Scientist: A tryptophan, the middle one of three along a helix, marks this site on a Streptomyces protein, the WXG100 family type VII secretion target.

The target's sequence is MAIELTDELIKLEEAAIAEHTKVLAIQAGHGRPADGDGWTDAQHTAWQQQWDAWRTAAEAVQAAITAHAEATEQSRYEVERELKRKVRHPEPEGE

The starting 64-residue minibinder is PDEVISLLSEEEIEEVIRLALSYSPEDMKKLQKIVKRLAKATGLTEKIVLEEIMYYVAEKYQSD

Folding the sequences together gives this model.
């Protein structure tokens, strides 16, 4: 049973990964919130904004997975799992 | 140093990952209850506790 994916799903997952990577970069640069004097207001704001961007992108992926699985009568879990696998190995051969 | 996260049970760790990624007001209230408990237990402010939790969630979350 082959899982069917669309380019739109793949691009949404790639976008969510990019936003998550930006959150991690900010966190690496800021350090732990509980260390030393903690985060400044500016640091907190920049981090919160990027966190929100990541959360929004992740929600868009989840919604798209649900809609796609429903439209194609595929398992939502398997669609999500295959999407993550395919994004890590972006080959044109789908089988 | 990970005094905040070490106070969470395995079930609570899974729950905070889900709650932090949620936008719903109900899930935010549930997260705030956990934050308040941990702030009392650690002596840290609720702001720092919430930041520590969300920091951990982003670090734990894997795109693979």
């Amino acid at each position: 049973m082959a899982i069917e994916l669309t380019d739109e799903l793949i691009k949404l997952e790639e976008a969510a990964i990019a936003e998550h990577t930006k959150v991690l970069a900010i966190q690496a640069g800021h350090g732990r919130p509980a260390d030393g004097d903690g985060w400044t207001d500016a640091q907190h704001t920049a981090w919160q904004q990027q966190w929100d961007a990541w959360r929004t992108a992740a929600e868009a992926v989840q919604a798209a997975i649900t809609a796609h699985a429903e439209a194609t009568e595929q398992s939502r879990y398997e669609v999500e799992r295959e999407l993550k696998r395919k994004v890590r190995h972006p080959e044109p051969e789908g089988e | 140093p990970d005094e905040v996260i070490s106070l969470l049970s395995e079930e609570e760790i899974e729950e905070v990952i889900r709650l932090a990624l949620s936008y719903s007001p109900e899930d935010m209230k549930k997260l705030q209850k956990i934050v308040k408990r941990l702030a009392k237990a650690t002596g840290l402010t609720e702001k720092i506790v919430l930041e520590e939790i969300m920091y951990y969630v982003a670090e734990k979350y894997q795109s693979d």

How do they meet?

Colleague: Mostly through the binder's fourth helix, which lies against target Trp47, Trp51 and Trp54 and reaches the target loop bearing Arg32 and Pro33. Every structure and outcome here is a computed prediction, with no laboratory measurement behind it. Each candidate mutates the baseline, the best binder so far.

Scientist: Is Tyr55Phe + Gln62Tyr likely to strengthen binding?

Colleague: No, it probably weakens it. Binder Phe55 keeps the tyrosine's contacts, and position 62, previously free, reaches target Ile17, His20, Trp54 and Arg88. Binder Glu51 loses target Trp39 and binder Tyr61 loses target His20, but the contacts don't clearly explain the decline.

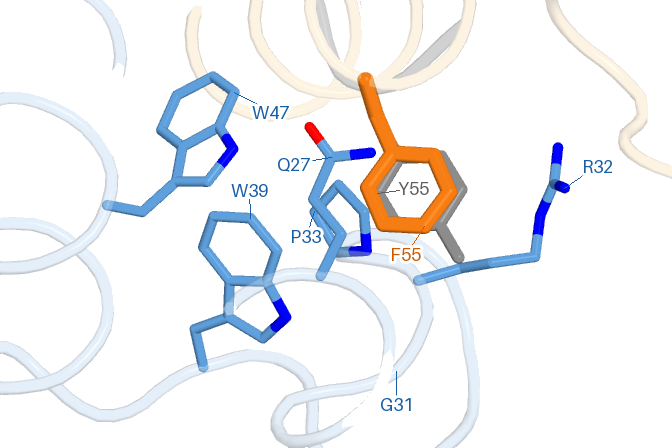
Tyr55Phe near target Gln27, Pro33 and Trp39, with the old side chain gray, the new one orange and target residues blue. Only one of the repeated predictions is pictured each time, with dashes for its possible hydrogen bonds; the text goes by what most predictions agree on, which may be fewer bonds.

Scientist: Suppose I claim Glu51Leu + Met54Asn binds better than the baseline. Do you agree?

Colleague: I disagree; it is predicted to bind far worse. Binder Leu51 gives up the glutamate's hydrogen bond to target His44 and its contact with target Trp39. Binder Asn54 still meets target Trp47 and Trp51, but a polar amide probably suits those rings less than methionine does. Either mutation could be responsible.

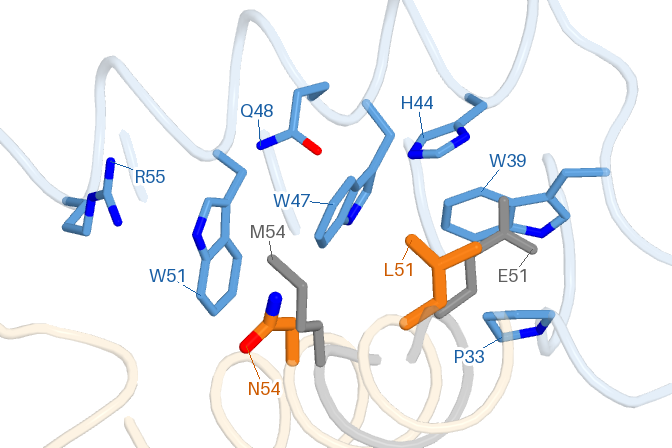
Glu51Leu + Met54Asn beside target His44, Trp47 and Trp51.

Scientist: Is Asp2Tyr + Ala20Val an upgrade?

Colleague: No, more of a sidegrade in the prediction, so the baseline stays. Binder position 2 loses its salt bridge to target Arg32, while Val20, in the binder's second helix, adds contact with target Trp51. The two may cancel, or both may matter little.

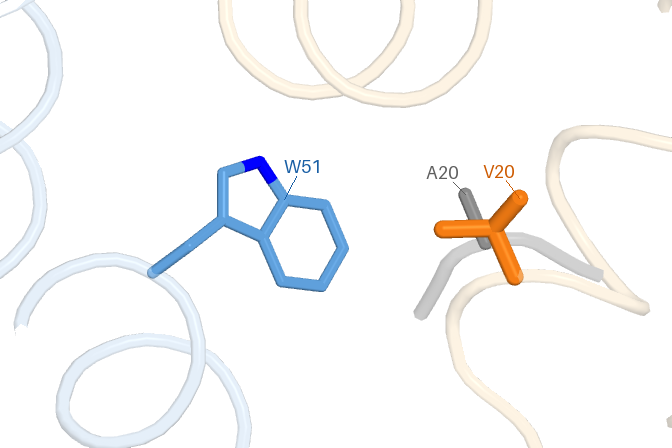
Ala20Val next to target Trp51.

Scientist: Should Leu44Val + Glu51Asp + Tyr61Phe be avoided?

Colleague: Yes, predicted binding drops. Binder Asp51 keeps the hydrogen bond to target His44 but, one carbon shorter, misses target Trp39. Nearby binder residues 47, 48 and 52 also lose packing. Binder Val44 sheds only a faint contact and Phe61 keeps its partners, so I suspect the aspartate.

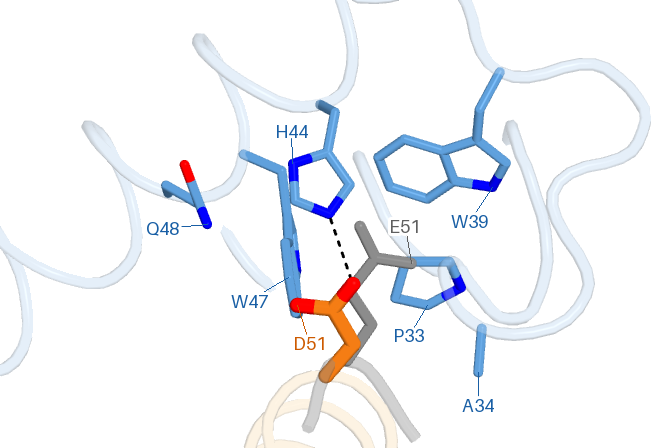
Glu51Asp among target Pro33, Trp39 and His44.

Scientist: Is Leu21Met + Met54Leu likely to tighten binding?

Colleague: No, it's probably neutral. Binder Met21 keeps target Trp54 and adds Trp51. Binder Leu54 still rests against target Trp47 and Trp51, with a backbone hydrogen bond to the latter. Trading one greasy side chain for another seems tolerated here.

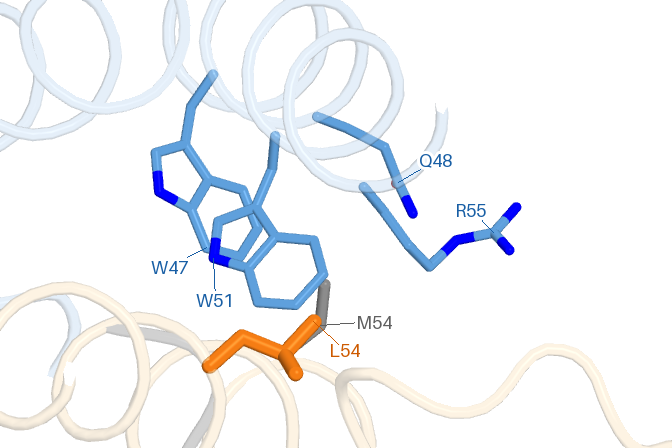
Met54Leu against target Trp47 and Trp51.

Scientist: Agree or disagree: Tyr23Phe + Met54Ala + Tyr55Glu beats the baseline.

Colleague: Disagree; it is predicted to be far worse, and the binder cannot be placed reliably. There are no new contacts to interpret. Plausibly, shrinking binder Met54 and replacing the ring of binder Tyr55 with a charge removes too much nonpolar surface.

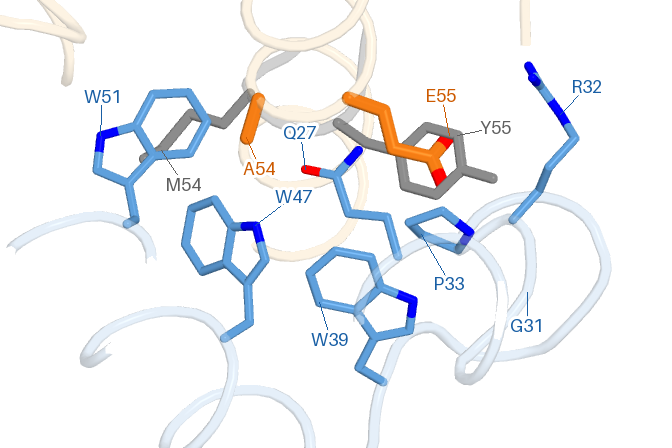
Met54Ala + Tyr55Glu with target Pro33, Trp39, Trp47 and Trp51.

Scientist: Would Asp2Ser + Met54Leu be an upgrade?

Colleague: No, it comes out about level in the prediction. Binder Leu54 again covers methionine's two tryptophan partners. Binder Ser2 only grazes target Arg32, which suggests the aspartate's salt bridge is dispensable.

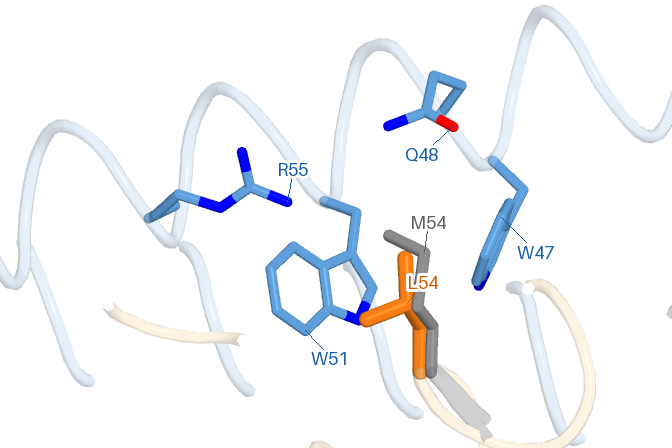
Met54Leu facing target Trp47 and Trp51.

Scientist: Should I avoid Tyr23Ile + Tyr55Arg + Glu59Asp?

Colleague: Yes, binding is expected to fall. Binder Arg55 loses the ring's contact with target Pro33 and brings a positive charge close to target Arg32, where repulsion is likely. Binder Ile23 and Asp59 keep their respective target partners, Arg55 and Gln27, though that doesn't clear them.

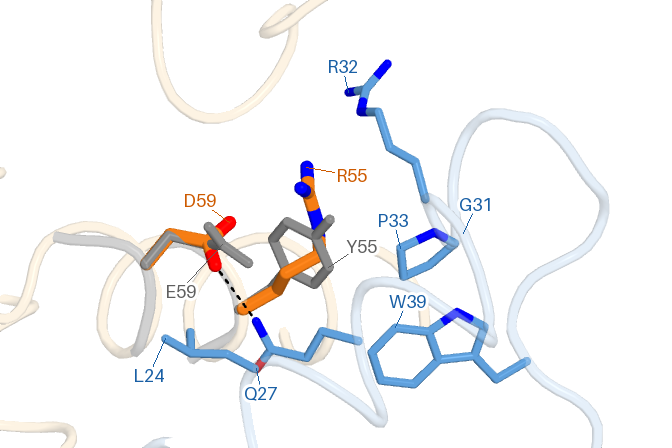
Tyr55Arg + Glu59Asp near target Gln27, Arg32 and Pro33.

Scientist: Is Leu21Met + Gln62Tyr + Ser63Asn likely to strengthen binding?

Colleague: Yes, likely, and all three enter the baseline. Tyr62, in the binder's tail, replaces an unengaged glutamine, lying against target Ile17, His20 and Trp54 and hydrogen bonding to that tryptophan. Binder Met21 spreads from target Trp54 to Trp51 and Arg55, while binder Asn63 just brushes target Arg88. Binder Tyr61 loses target His20, but the wider coverage may outweigh that.

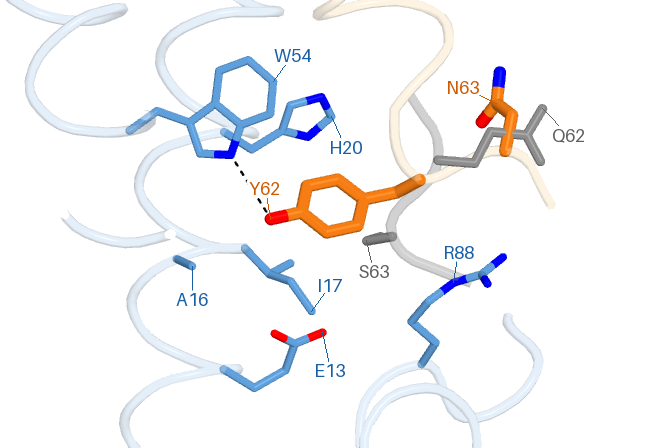
Gln62Tyr + Ser63Asn by target Ile17, His20, Trp54 and Arg88.

Scientist: Say I claim Asp2Trp + Tyr55Met + Asp64Glu binds better than this baseline.

Colleague: I disagree; its modelled binding is worse. Binder Met55 loses target Pro33 and Trp39, which a flat ring probably covers better. Binder Glu64 loses the salt bridge that Asp64 makes to target Arg88 in this baseline, and binder Trp2 hardly engages.

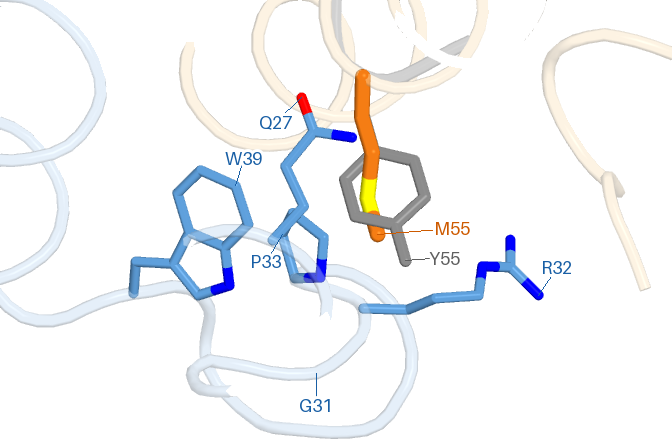
Tyr55Met beside target Gln27, Pro33 and Trp39.

Scientist: Is Met28Trp + Tyr55Asn an upgrade?

Colleague: No, a large predicted downgrade. Binder Asn55 gains a hydrogen bond to target Gln27 but abandons target Arg32, Pro33 and Trp39, and binder Glu59 loses its own bond to that glutamine. Binder Trp28 only skims target Arg55. A small polar group seems a poor substitute for the ring.

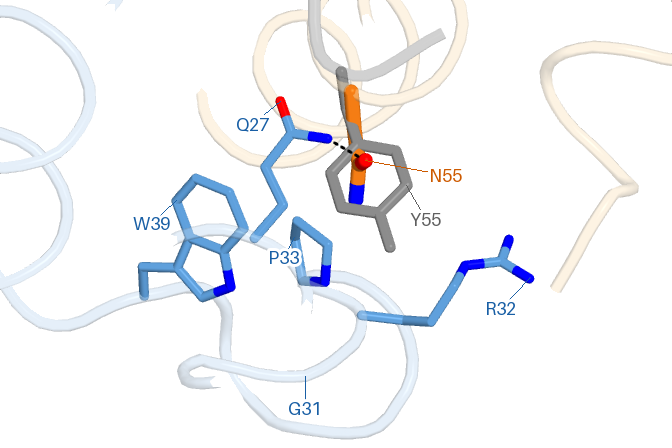
Tyr55Asn with target Gln27, Arg32, Pro33 and Trp39.

Scientist: Should Ser22Gly + Ile48Leu + Glu51Lys be avoided?

Colleague: Yes, computed binding drops. Binder Lys51 keeps the glutamate's packing but lacks its hydrogen bond to target His44. Glycine may also loosen the binder's loop, since its neighbors Ala20 and Tyr23 lose hydrogen bonds to the target. Binder Leu48 adds target Pro33, apparently without compensating.

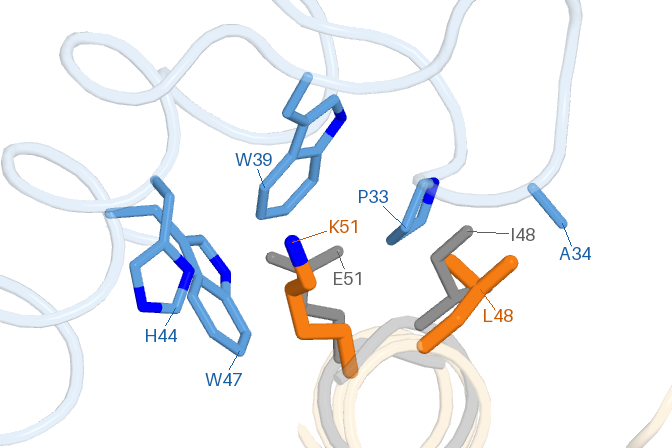
Ile48Leu + Glu51Lys near target Pro33, Ala34 and His44.

Scientist: Is Leu44Trp + Asp64Glu likely to improve binding?

Colleague: No, it probably weakens it. Binder Trp44 makes fuller contact with target Ala34, but binder Glu64 again forfeits the salt bridge to target Arg88. Binder Met54 and Glu59 lose hydrogen bonds too, so the cost may be spread around.

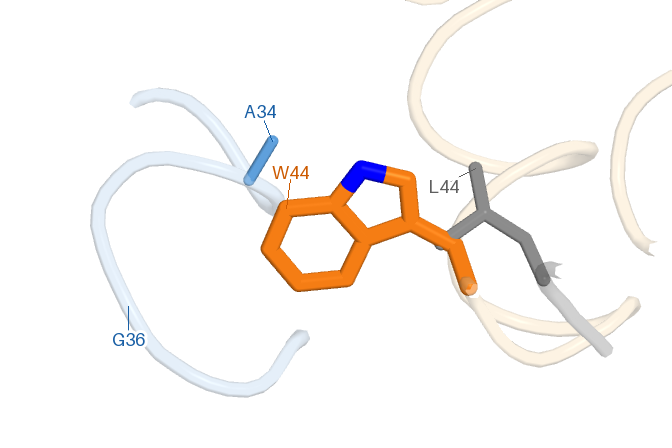
Leu44Trp beside target Ala34 and Gly36.

Scientist: Agree or disagree: Asp2Ser + Tyr55Phe is a better binder than the baseline.

Colleague: Agree, it is predicted to bind better, and both mutations carry forward. Binder Phe55 keeps the ring's contacts and adds target Gly31, while position 2 stays marginal. Binder Tyr62 gains packing against target Arg88, though binder Glu59 loses its bond to target Gln27. Tyr55Phe also appears in the weaker first candidate, so its value may depend on the surrounding sequence.

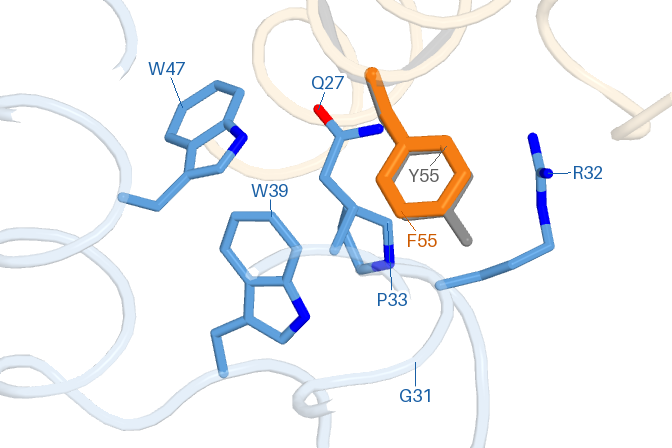
Tyr55Phe against target Gly31, Arg32, Pro33 and Trp39.

Scientist: Is Met54Asp + Tyr62Trp an upgrade?

Colleague: No, the prediction is a steep downgrade. Binder Asp54 puts a charge against target Trp47 and Trp51, where shedding water is probably costly. The bulkier binder Trp62 keeps target Ile17 and His20 but loses both packing and hydrogen bonding with target Trp54.

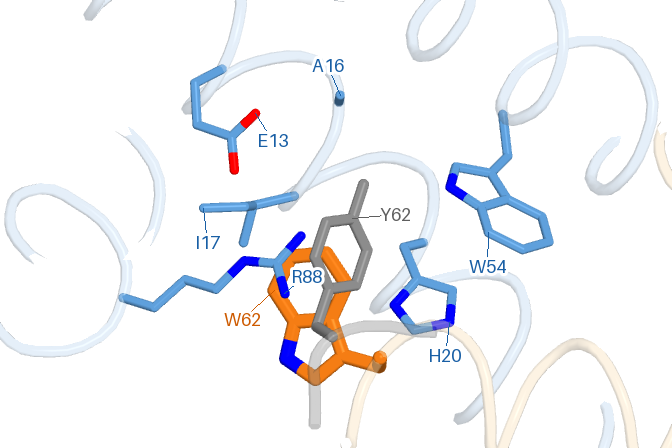
Tyr62Trp near target Ile17, His20 and Trp54.

Scientist: Is Glu51Asp + Tyr62Phe one to avoid?

Colleague: Yes, predicted binding drops sharply, conservative as both look. Binder Asp51 again falls short of target Trp39. Binder Phe62, lacking the hydroxyl, loses the hydrogen bond to target Trp54, along with packing there and at target Ile17. Both losses may contribute.

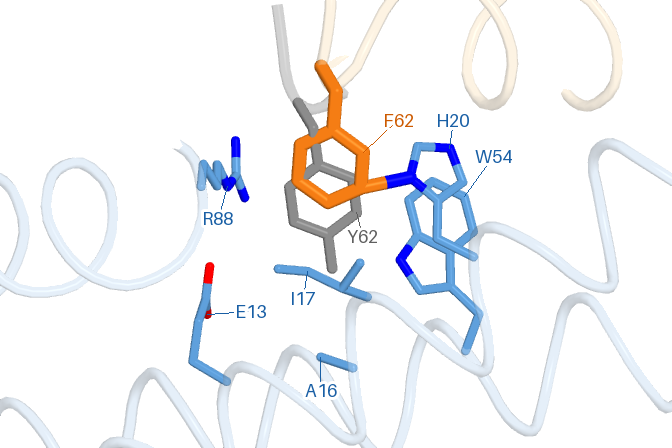
Tyr62Phe with target Ile17, His20, Trp54 and Arg88.

Scientist: Is Lys47Leu + Ala58Val likely to strengthen binding?

Colleague: No, it probably weakens it greatly. Binder Leu47 loses the lysine's contact with target His44. Binder Val58 touches more than alanine does, including target Val23, Leu24 and Gln27, yet binder Val57 leaves target Trp51 and binder Tyr23 loses its bonds to target Thr56. The branched side chain may wedge the surfaces apart.

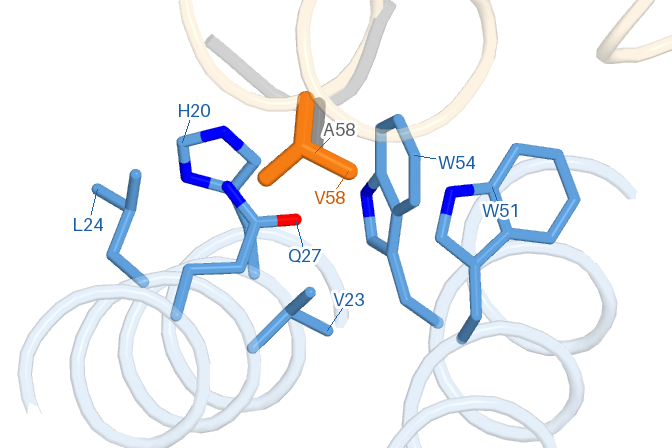
Ala58Val among target His20, Val23, Leu24 and Trp54.

Scientist: Suppose I claim Leu50Tyr + Asp64Gln binds better than the baseline.

Colleague: I agree; predicted binding improves, and this becomes the baseline. Binder Leu50 has no lasting contact, whereas tyrosine reaches target His44, Trp47 and Gln48 and hydrogen bonds to the glutamine. Binder Lys47 gains a bond to the backbone of target Trp39. Binder position 64 is peripheral in both designs, so the tyrosine is the likelier contributor, though it isn't tested alone.

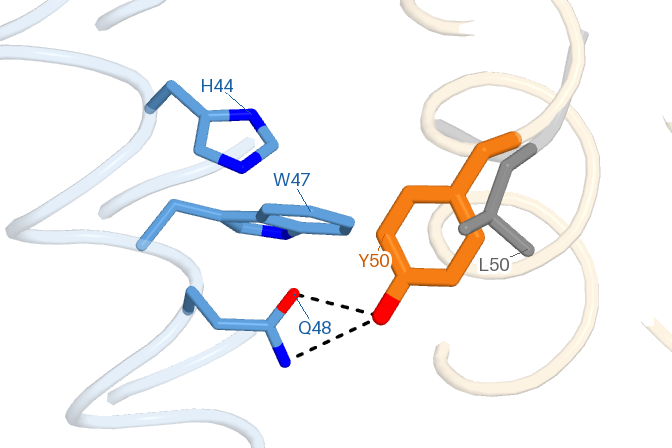
Leu50Tyr beside target His44, Trp47 and Gln48.

Scientist: Is Glu14Lys + Met54Leu an upgrade?

Colleague: No, a predicted sidegrade, and neither is kept. Binder position 14 makes no stable contact with either charge. Binder Leu54 still covers target Trp47 and Trp51, although the latter loses its bond to that residue's backbone and its contacts with binder Ala20 and Met21.

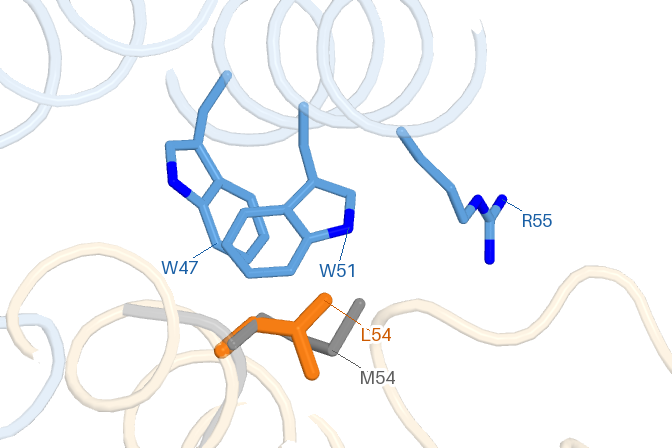
Met54Leu next to target Trp47, Trp51 and Arg55.

Scientist: Which design is best overall?

Colleague: The one carrying Asp2Ser + Leu21Met + Leu50Tyr + Tyr55Phe + Gln62Tyr + Ser63Asn + Asp64Gln. It is predicted to bind far better than the start, with a confidently modelled interface.

Its sequence is PSEVISLLSEEEIEEVIRLAMSYSPEDMKKLQKIVKRLAKATGLTEKIVYEEIMFYVAEKYYNQ

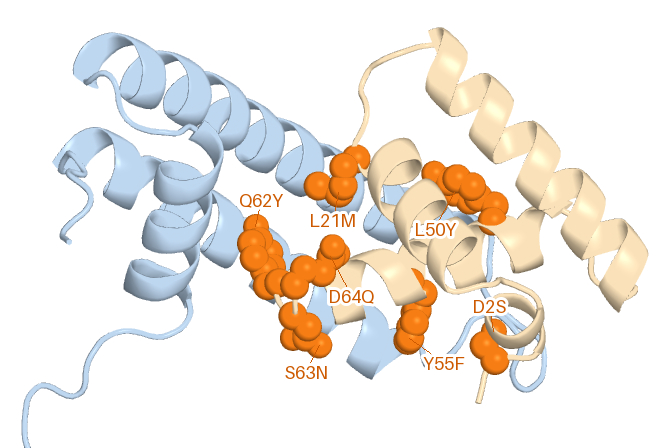
The final complex, with the target pale blue, the binder pale orange and side chains that differ from the start as orange spheres.

Scientist: So what does this target want from a binder?

Colleague: The predictions favor a helix that covers the target's tryptophans with nonpolar surface, flanked by hydrogen bonds. Since the mutations come in groups, each preference is an inference.

At the center, they favor methionine or leucine at binder position 54, against target Trp47 and Trp51, and phenylalanine or tyrosine at binder 55, against target Pro33 and Trp39. Glutamate suits binder 51, being the only residue tried there that both reaches target Trp39 and hydrogen bonds to target His44. Tyrosines at binder 50 and 62 extend the interface, each combining ring packing with a hydrogen bond, to target Gln48 and Trp54 respectively. Binder Ala20 and Met21 add support from the second helix.

They disfavor candidates that put a polar or tiny residue at binder 54, remove the ring at 55, replace Glu51 or swap Tyr62 for another aromatic. Alanine looks safer than valine at binder 58, where extra contacts come with much weaker predicted binding.